# Reading the interface between a minibinder and ZapA

Our starting design is a three-helix minibinder of 63 residues, with no clearly defined position on its target, the cell division protein ZapA from Oceanospirillales.

Target sequence: MSNAPRNISVSLMGKDYVVACPPEAEPELLKAAAYLDQKMLEIKASGRIIGTEKVAVMAALNIAYELHNKQTSEQQTISGRLGELSKLIEATLPSAK

Starting design: SNMPGYSDDEELVTLALMAVAAGKLTLDVEKKLADGVKNSDGDNKKFTRELIEIFREALAAPN

A model of the two together, with the target as the first chain:
């Protein structure tokens, strides 16, 4: 029926991560990784967040807002919430600046 | 969360990717993540572990 999961390597901000993935899900995993990487690079370019793990959390939050907000008046909301969450994460976590 | 060969930071990034790929970033998950950020007191290890658990719960949820 389905093939056994395989370890797939994906690159996020220049570092490789290994994820177990059924072969039939691999195209969707690769699409998600590319989209997450794009969001992470955008957040890094803002200069507010340092650290790949913090950037990944902010990217995932951004993606969650996009999914939620396509059901509402979302474009002003996404921009404002992203900025507020970025500030909260910086204020809460020590970072190397 | 004890994955041999992974740091907590690497586990967090992996779980975030899996949550994105699985479509598990619902409004409820967003609220939990935002609350976790607000309630943290600047302890990076506790913050990372809290987010790991939030993503794990999201991935375990039936939808």
């Amino acid at each position: 029926m389905s093939n056994a999961p395989r370890n797939i390597s994906v690159s996020l901000m220049g570092k490789d991560y290994v994820v177990a993935c059924p072969p039939e899900a691999e195209p969707e995993l690769l699409k998600a990784a590319a989209y997450l990487d794009q969001k992470m690079l955008e957040i890094k370019a803002s200069g507010r967040i340092i650290g790949t793990e913090k950037v990944a959390v902010m990217a995932a939050l951004n993606i969650a807002y996009e999914l939620h907000n396509k059901q509402t008046s979302e474009q002003q909301t996404i921009s404002g919430r992203l900025g507020e969450l970025s500030k909260l994460i910086e204020a809460t976590l020590p970072s190397a600046k | 969360s004890n994955m041999p060969g992974y740091s907590d930071d690497e586990e967090l990034v992996t779980l975030a990717l899996m949550a994105v790929a699985a479509g598990k970033l619902t409004l409820d998950v967003e609220k939990k993540l935002a609350d976790g950020v607000k309630n943290s007191d600047g302890d990076n290890k506790k913050f990372t572990r809290e987010l790991i658990e939030i993503f794990r719960e999201a991935l375990a949820a039936p939808n």

Every structure and outcome here comes from computation, with nothing measured at the bench. Each round mutates the baseline, the best design so far, and its mutations carry forward only if it becomes the new baseline.

## Along the first helix

What does one extra methylene do in D9E, where binder Asp9 has no reliable contacts? Predicted affinity rises sharply, and this becomes the baseline. The binder now sits in a definite position, with its Glu9 against target Glu53. Longer reach may help, but two neighboring negative charges hardly explain the gain.

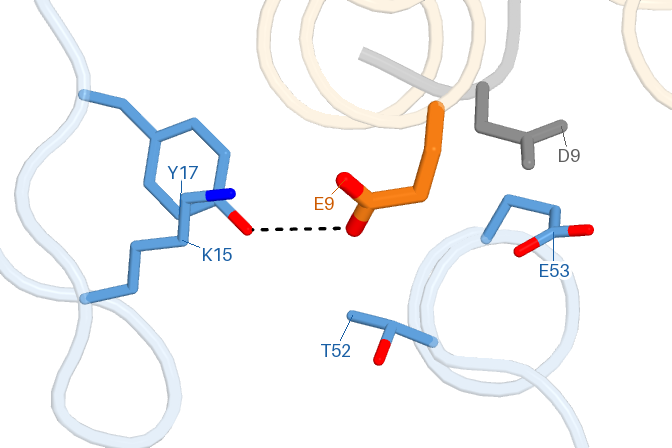
D9E is shown with the old side chain gray, the new one orange, and target Lys15, Tyr17, Thr52 and Glu53 blue. In every panel, a dashed line is a polar contact in that particular model; the description keeps to bonds found in a majority of the models.

What about A21G/L27K, when binder Ala21 touches target Leu29 and binder Leu27 touches target His68? Predicted affinity falls steeply, and the binder's placement becomes uncertain. Glycine may cost a small contact and loosen the helix, though either mutation could contribute.

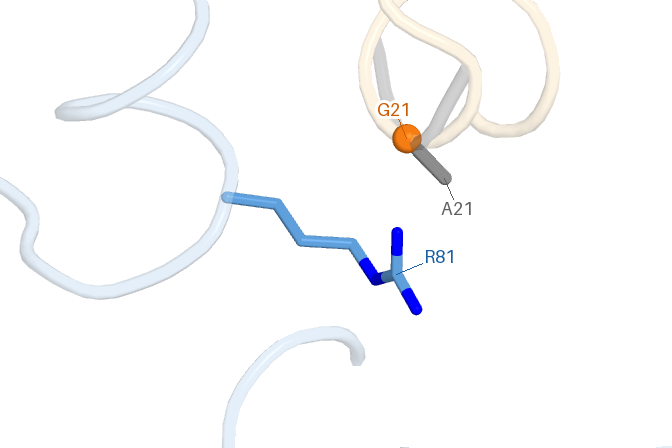
A21G appears with target Arg81, the old binder overlaid on the new pose.

Binder Ala16 only grazes target Ala56 and Ala60, so what comes of A16I? Predicted affinity holds about level, and the baseline stays. Isoleucine reaches target Leu36, Ala56 and Val57, but contacts elsewhere both form and break, perhaps cancelling out.

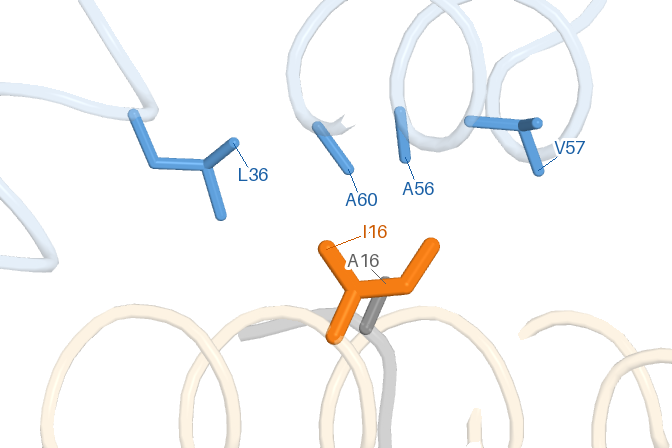
A16I appears with target Leu36, Ala56, Val57 and Ala60.

How does L12R fare, where binder Leu12 lies against target Glu53 and Val57? There is a large fall in predicted affinity, with no dependable pose. Arginine could pair with glutamate, but its charge is probably a poor neighbor for valine.

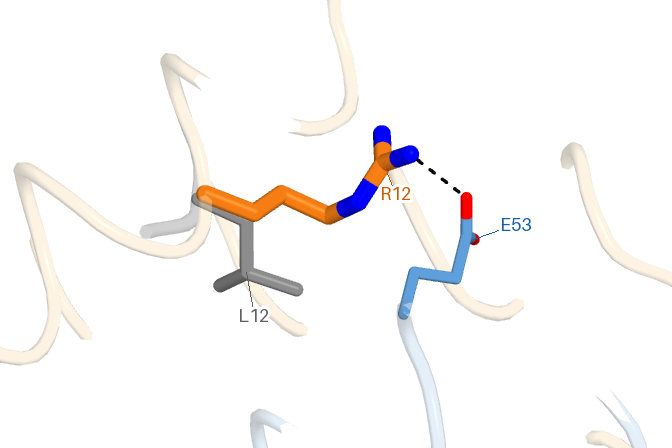
L12R appears with target Glu53, the old binder overlaid on the new pose.

And L12F/A21S, which changes that same leucine along with the alanine touching target Leu29? Again predicted affinity falls far, and the placement is unresolved. The ring may be too bulky, or serine too polar.

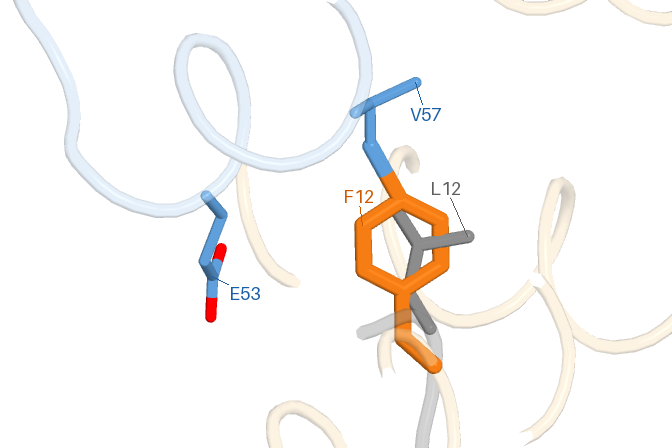
L12F appears with target Glu53 and Val57.

## The second and third helices and their loop

Binder Leu27 meets target His68, while binder Phe47 rests on target Glu53 and Lys54. What follows from L27S/F47W? Predicted affinity falls heavily, and no clear arrangement emerges. Serine offers less packing surface and tryptophan needs more room, and either could matter.

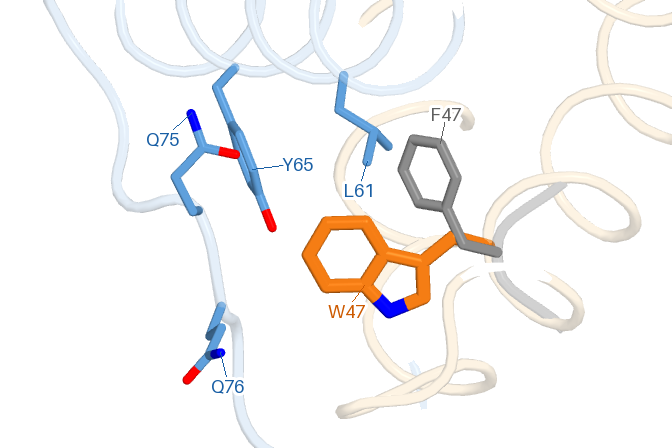
F47W appears with target Leu61, Tyr65, Gln75 and Gln76, the old binder overlaid on the new pose.

What if F47L/A60E changes that phenylalanine together with binder Ala60, which has no regular partner? Predicted affinity falls a long way. Binder Leu47 meets target Thr92 and Leu93 instead, and binder Asn44 loses its hydrogen bond to target Lys54. This suggests the ring matters, although F47L is not tested alone.

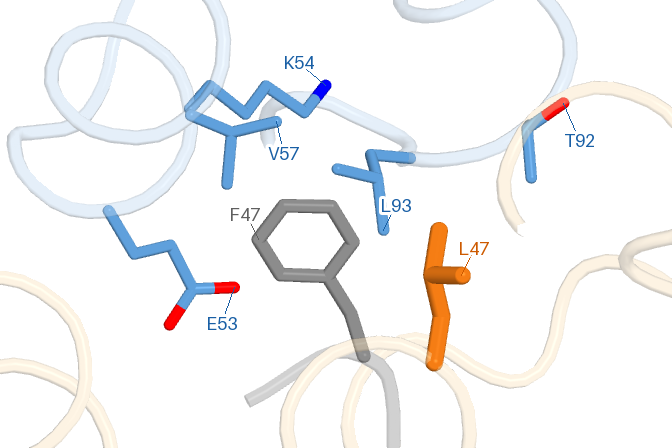
F47L appears with target Glu53, Lys54, Val57, Thr92 and Leu93.

Binder Val37 sits against target Leu88 and Ile89, and binder Thr48 brushes target Glu53. Where does V37L/T48V take us? Predicted affinity falls sharply, leaving the pose in doubt. Leucine may crowd its site, but we cannot separate the two effects.

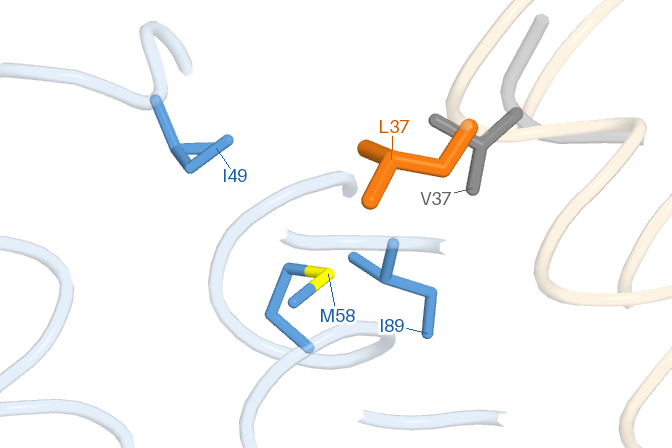
V37L appears with target Ile49, Met58 and Ile89, the old binder overlaid on the new pose.

What would you expect of S40D, in a loop where binder Ser40 just reaches target Thr92? A large rise in predicted affinity makes this the baseline. Binder Asp40 forms a salt bridge with target Lys54, plausibly anchoring the loop. Packing adjusts too, with binder Leu25, Val37 and Phe55 now meeting target Ile63, Met58 and Ala60, respectively.

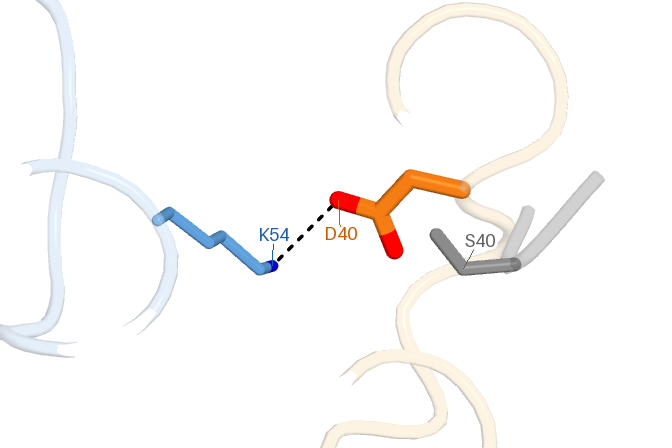
S40D appears with target Lys54, the old binder overlaid on the new pose.

## Around the first turn and across to the third helix

Binder Ala22 has no consistent target contact, so what does A22L do? Predicted affinity falls steeply, and the binder cannot be placed reliably. There may be too little room here for leucine.

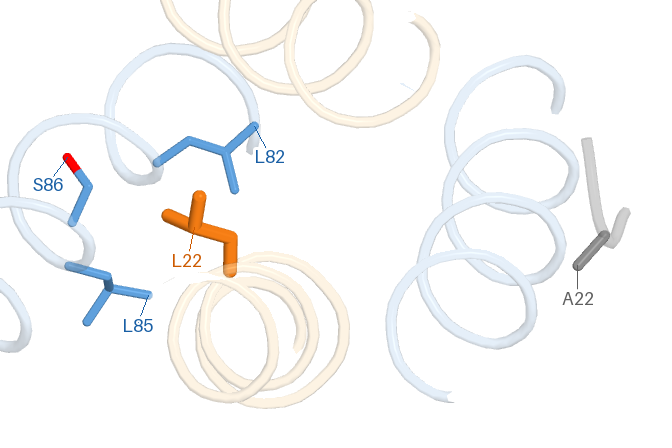
A22L appears with target Leu82, Leu85 and Ser86, the old binder overlaid on the new pose.

Target His68 now hydrogen bonds to the backbone of binder Leu27 and to binder Glu30, which also lies along target Ala64 and Tyr65. How does L27E/E30M compare? Predicted affinity falls. Both new residues touch the histidine, and methionine also reaches target Leu61, but those hydrogen bonds disappear, as does one from binder Leu25. Added packing apparently cannot replace them.

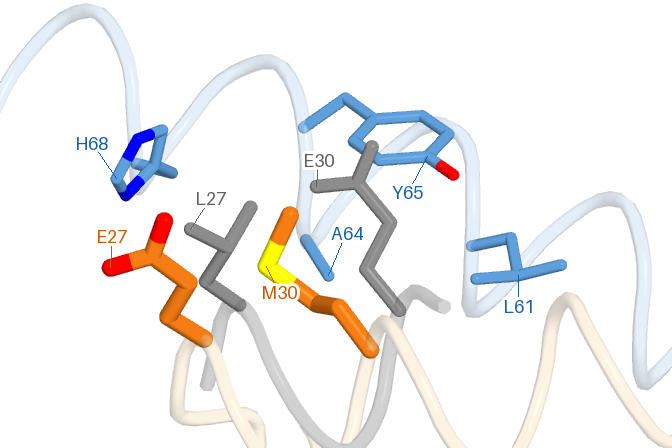
E30M and L27E appear with target Leu61, Ala64, Tyr65 and His68.

What does F47Q do, with binder Phe47 now against target Lys54 and Val57? It brings a fall in predicted affinity. Glutamine only skims the lysine, and binder Asp40 loses its salt bridge. The ring probably both covers the valine and steadies the lysine.

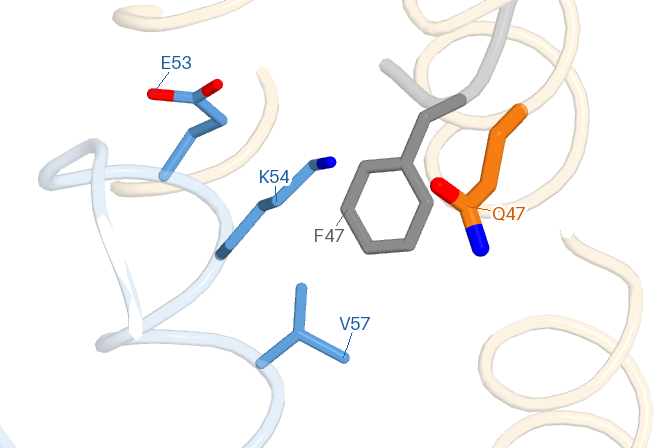
F47Q appears with target Glu53, Lys54 and Val57.

And E30Q/T48V, changing the glutamate bonded to target His68 and the threonine grazing target Glu53? Predicted affinity falls here too. Valine still grazes, while glutamine keeps the packing on target Ala64 and Tyr65 but loses the hydrogen bond. That loss is a plausible cause, though T48V may share responsibility.

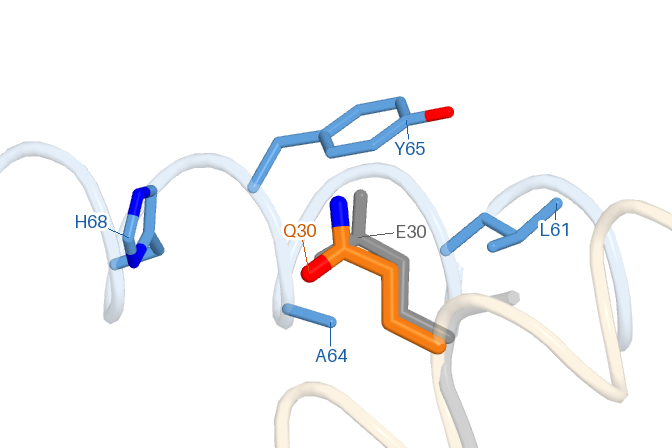
E30Q appears with target Leu61, Ala64, Tyr65 and His68.

Binder Ala60 still lacks a steady partner, so what happens with A60R? Predicted affinity is essentially unchanged, and the baseline stands. Arginine finds no lasting contact either, and presumably stays in solvent.

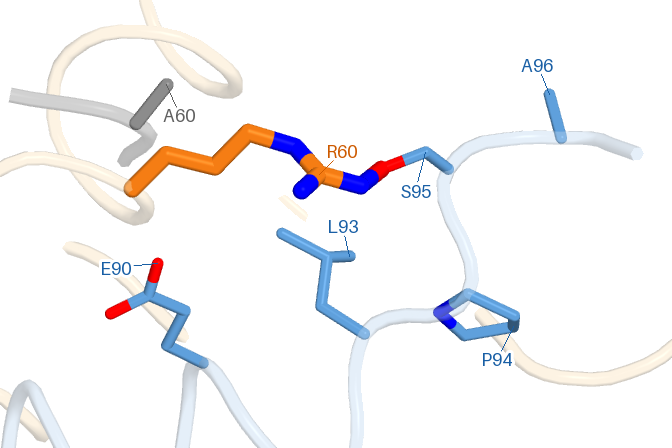
A60R appears with target Glu90, Leu93, Pro94, Ser95 and Ala96.

## The face and tip of the first helix

Binder Leu17 nestles among target Leu29, Ala32, Ala33 and Leu36, and binder Ala21 also touches target Leu29. What if L17A/A21L swaps their sizes? The fall in predicted affinity is large, and the pose becomes indistinct. The swap may leave a hollow at one site and crowd the other.

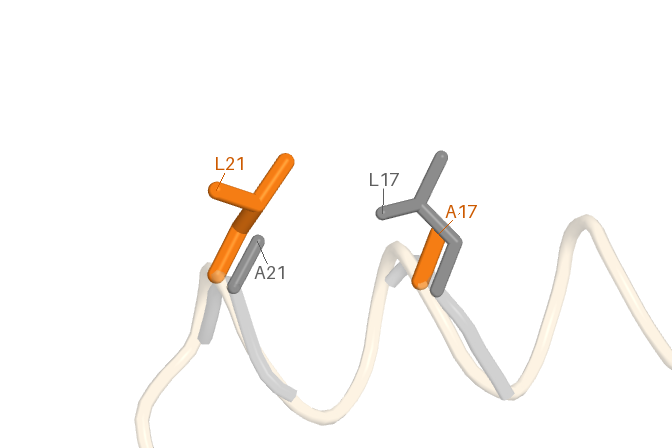
L17A and A21L appear with the old binder overlaid on the new pose and no target residue near enough to draw.

How about E10M/T48H, with binder Glu10 against target Tyr17 and binder Thr48 lightly touching target Glu53? Predicted affinity falls far, with no trustworthy placement. Losing the charge or adding a ring could be responsible, and the contacts cannot say which.

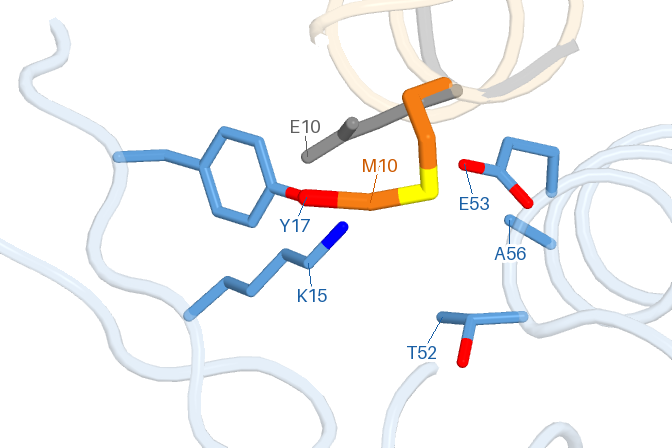
E10M appears with target Lys15, Tyr17, Thr52, Glu53 and Ala56, the old binder overlaid on the new pose.

What does A22G do at binder Ala22, still without a regular contact? Predicted affinity scarcely moves, so alanine stays. Glycine has no steady partner either. Taken with A22L, this suggests that the methyl is dispensable but space is limited.

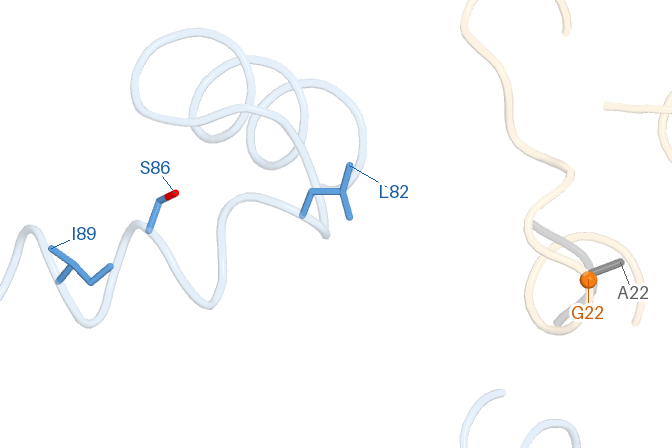
A22G appears with target Leu82, Ser86 and Ile89.

## Facing the target helix from Val57 to His68

Binder Leu27 bonds through its backbone to target His68, and binder Leu51 covers target Val57. What results from L27K/L51M? Predicted affinity rises, giving a new baseline. Lysine lies against the histidine, methionine keeps the valine contact, and binder Glu9 gains packing on target Tyr17. Flexible side chains may fit more comfortably, though neither earns separate credit. Since L27K is tolerated here, A21G looks the likelier cause of their earlier joint loss.

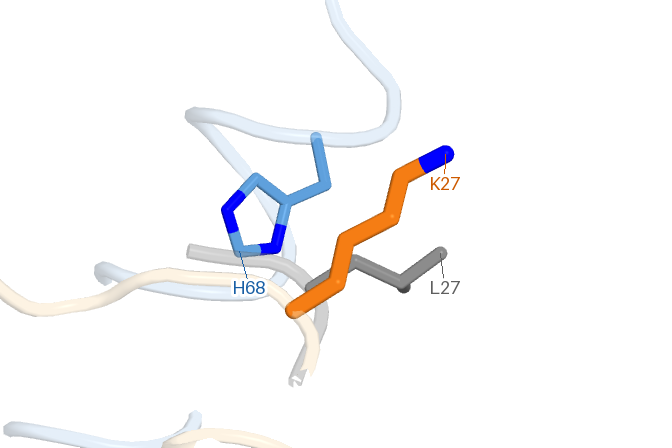
L27K appears with target His68.

What of E30F/L59I, with binder Glu30 engaging target Ala64, Tyr65 and His68, and binder Leu59 touching target Leu93? Predicted affinity falls sharply. The binder shifts, neither new residue holds a contact, and the backbone of binder Leu25 loses its bond to target His68. Phenylalanine's inability to replace glutamate's hydrogen bond may contribute, as may isoleucine's different branching.

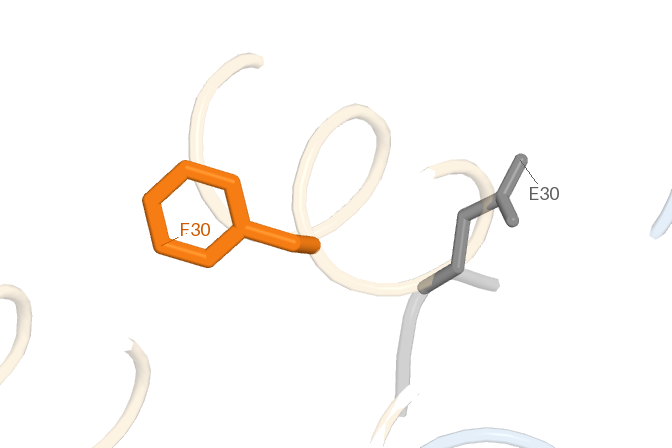
E30F appears with the old binder overlaid on the new pose and no target residue near enough to draw.

## The whole interface

The best design carries D9E/S40D/L27K/L51M, with a well-defined modelled interface and predicted affinity far above the start.

Its sequence: SNMPGYSDEEELVTLALMAVAAGKLTKDVEKKLADGVKNDDGDNKKFTREMIEIFREALAAPN

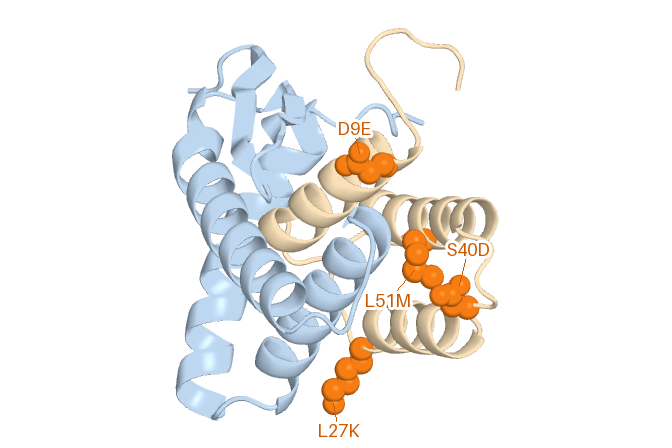
The final complex shows the target pale blue, the binder pale orange, and side chains that differ from the start as orange spheres.

So what does ZapA want from a binder? The predictions favor a closely fitted hydrophobic center. Binder Leu17 and Ala21 cover the patch around target Leu29, while binder Leu12, Phe47 and Met51 gather around target Val57. Binder Val37 and Leu59 extend the packing to target Met58 and Leu93.

Around that center, they favor well-placed acidic side chains. In the final model, binder Glu9 and Glu10 form salt bridges with target Lys15 and lie against target Tyr17, and binder Asp40 pairs with target Lys54. Binder Glu30 hydrogen bonds to target His68, with binder Lys27 alongside.

On the binder, predictions for single mutations argue against the shorter aspartate at 9, arginine at 12, leucine at 22 and glutamine at 47. Paired mutations suggest, less firmly, leaving binder Glu10, Leu17, Ala21, Glu30, Val37 and Thr48 alone. Extra bulk by itself brings no predicted advantage, so each side chain is best matched in size and charge to the patch it faces.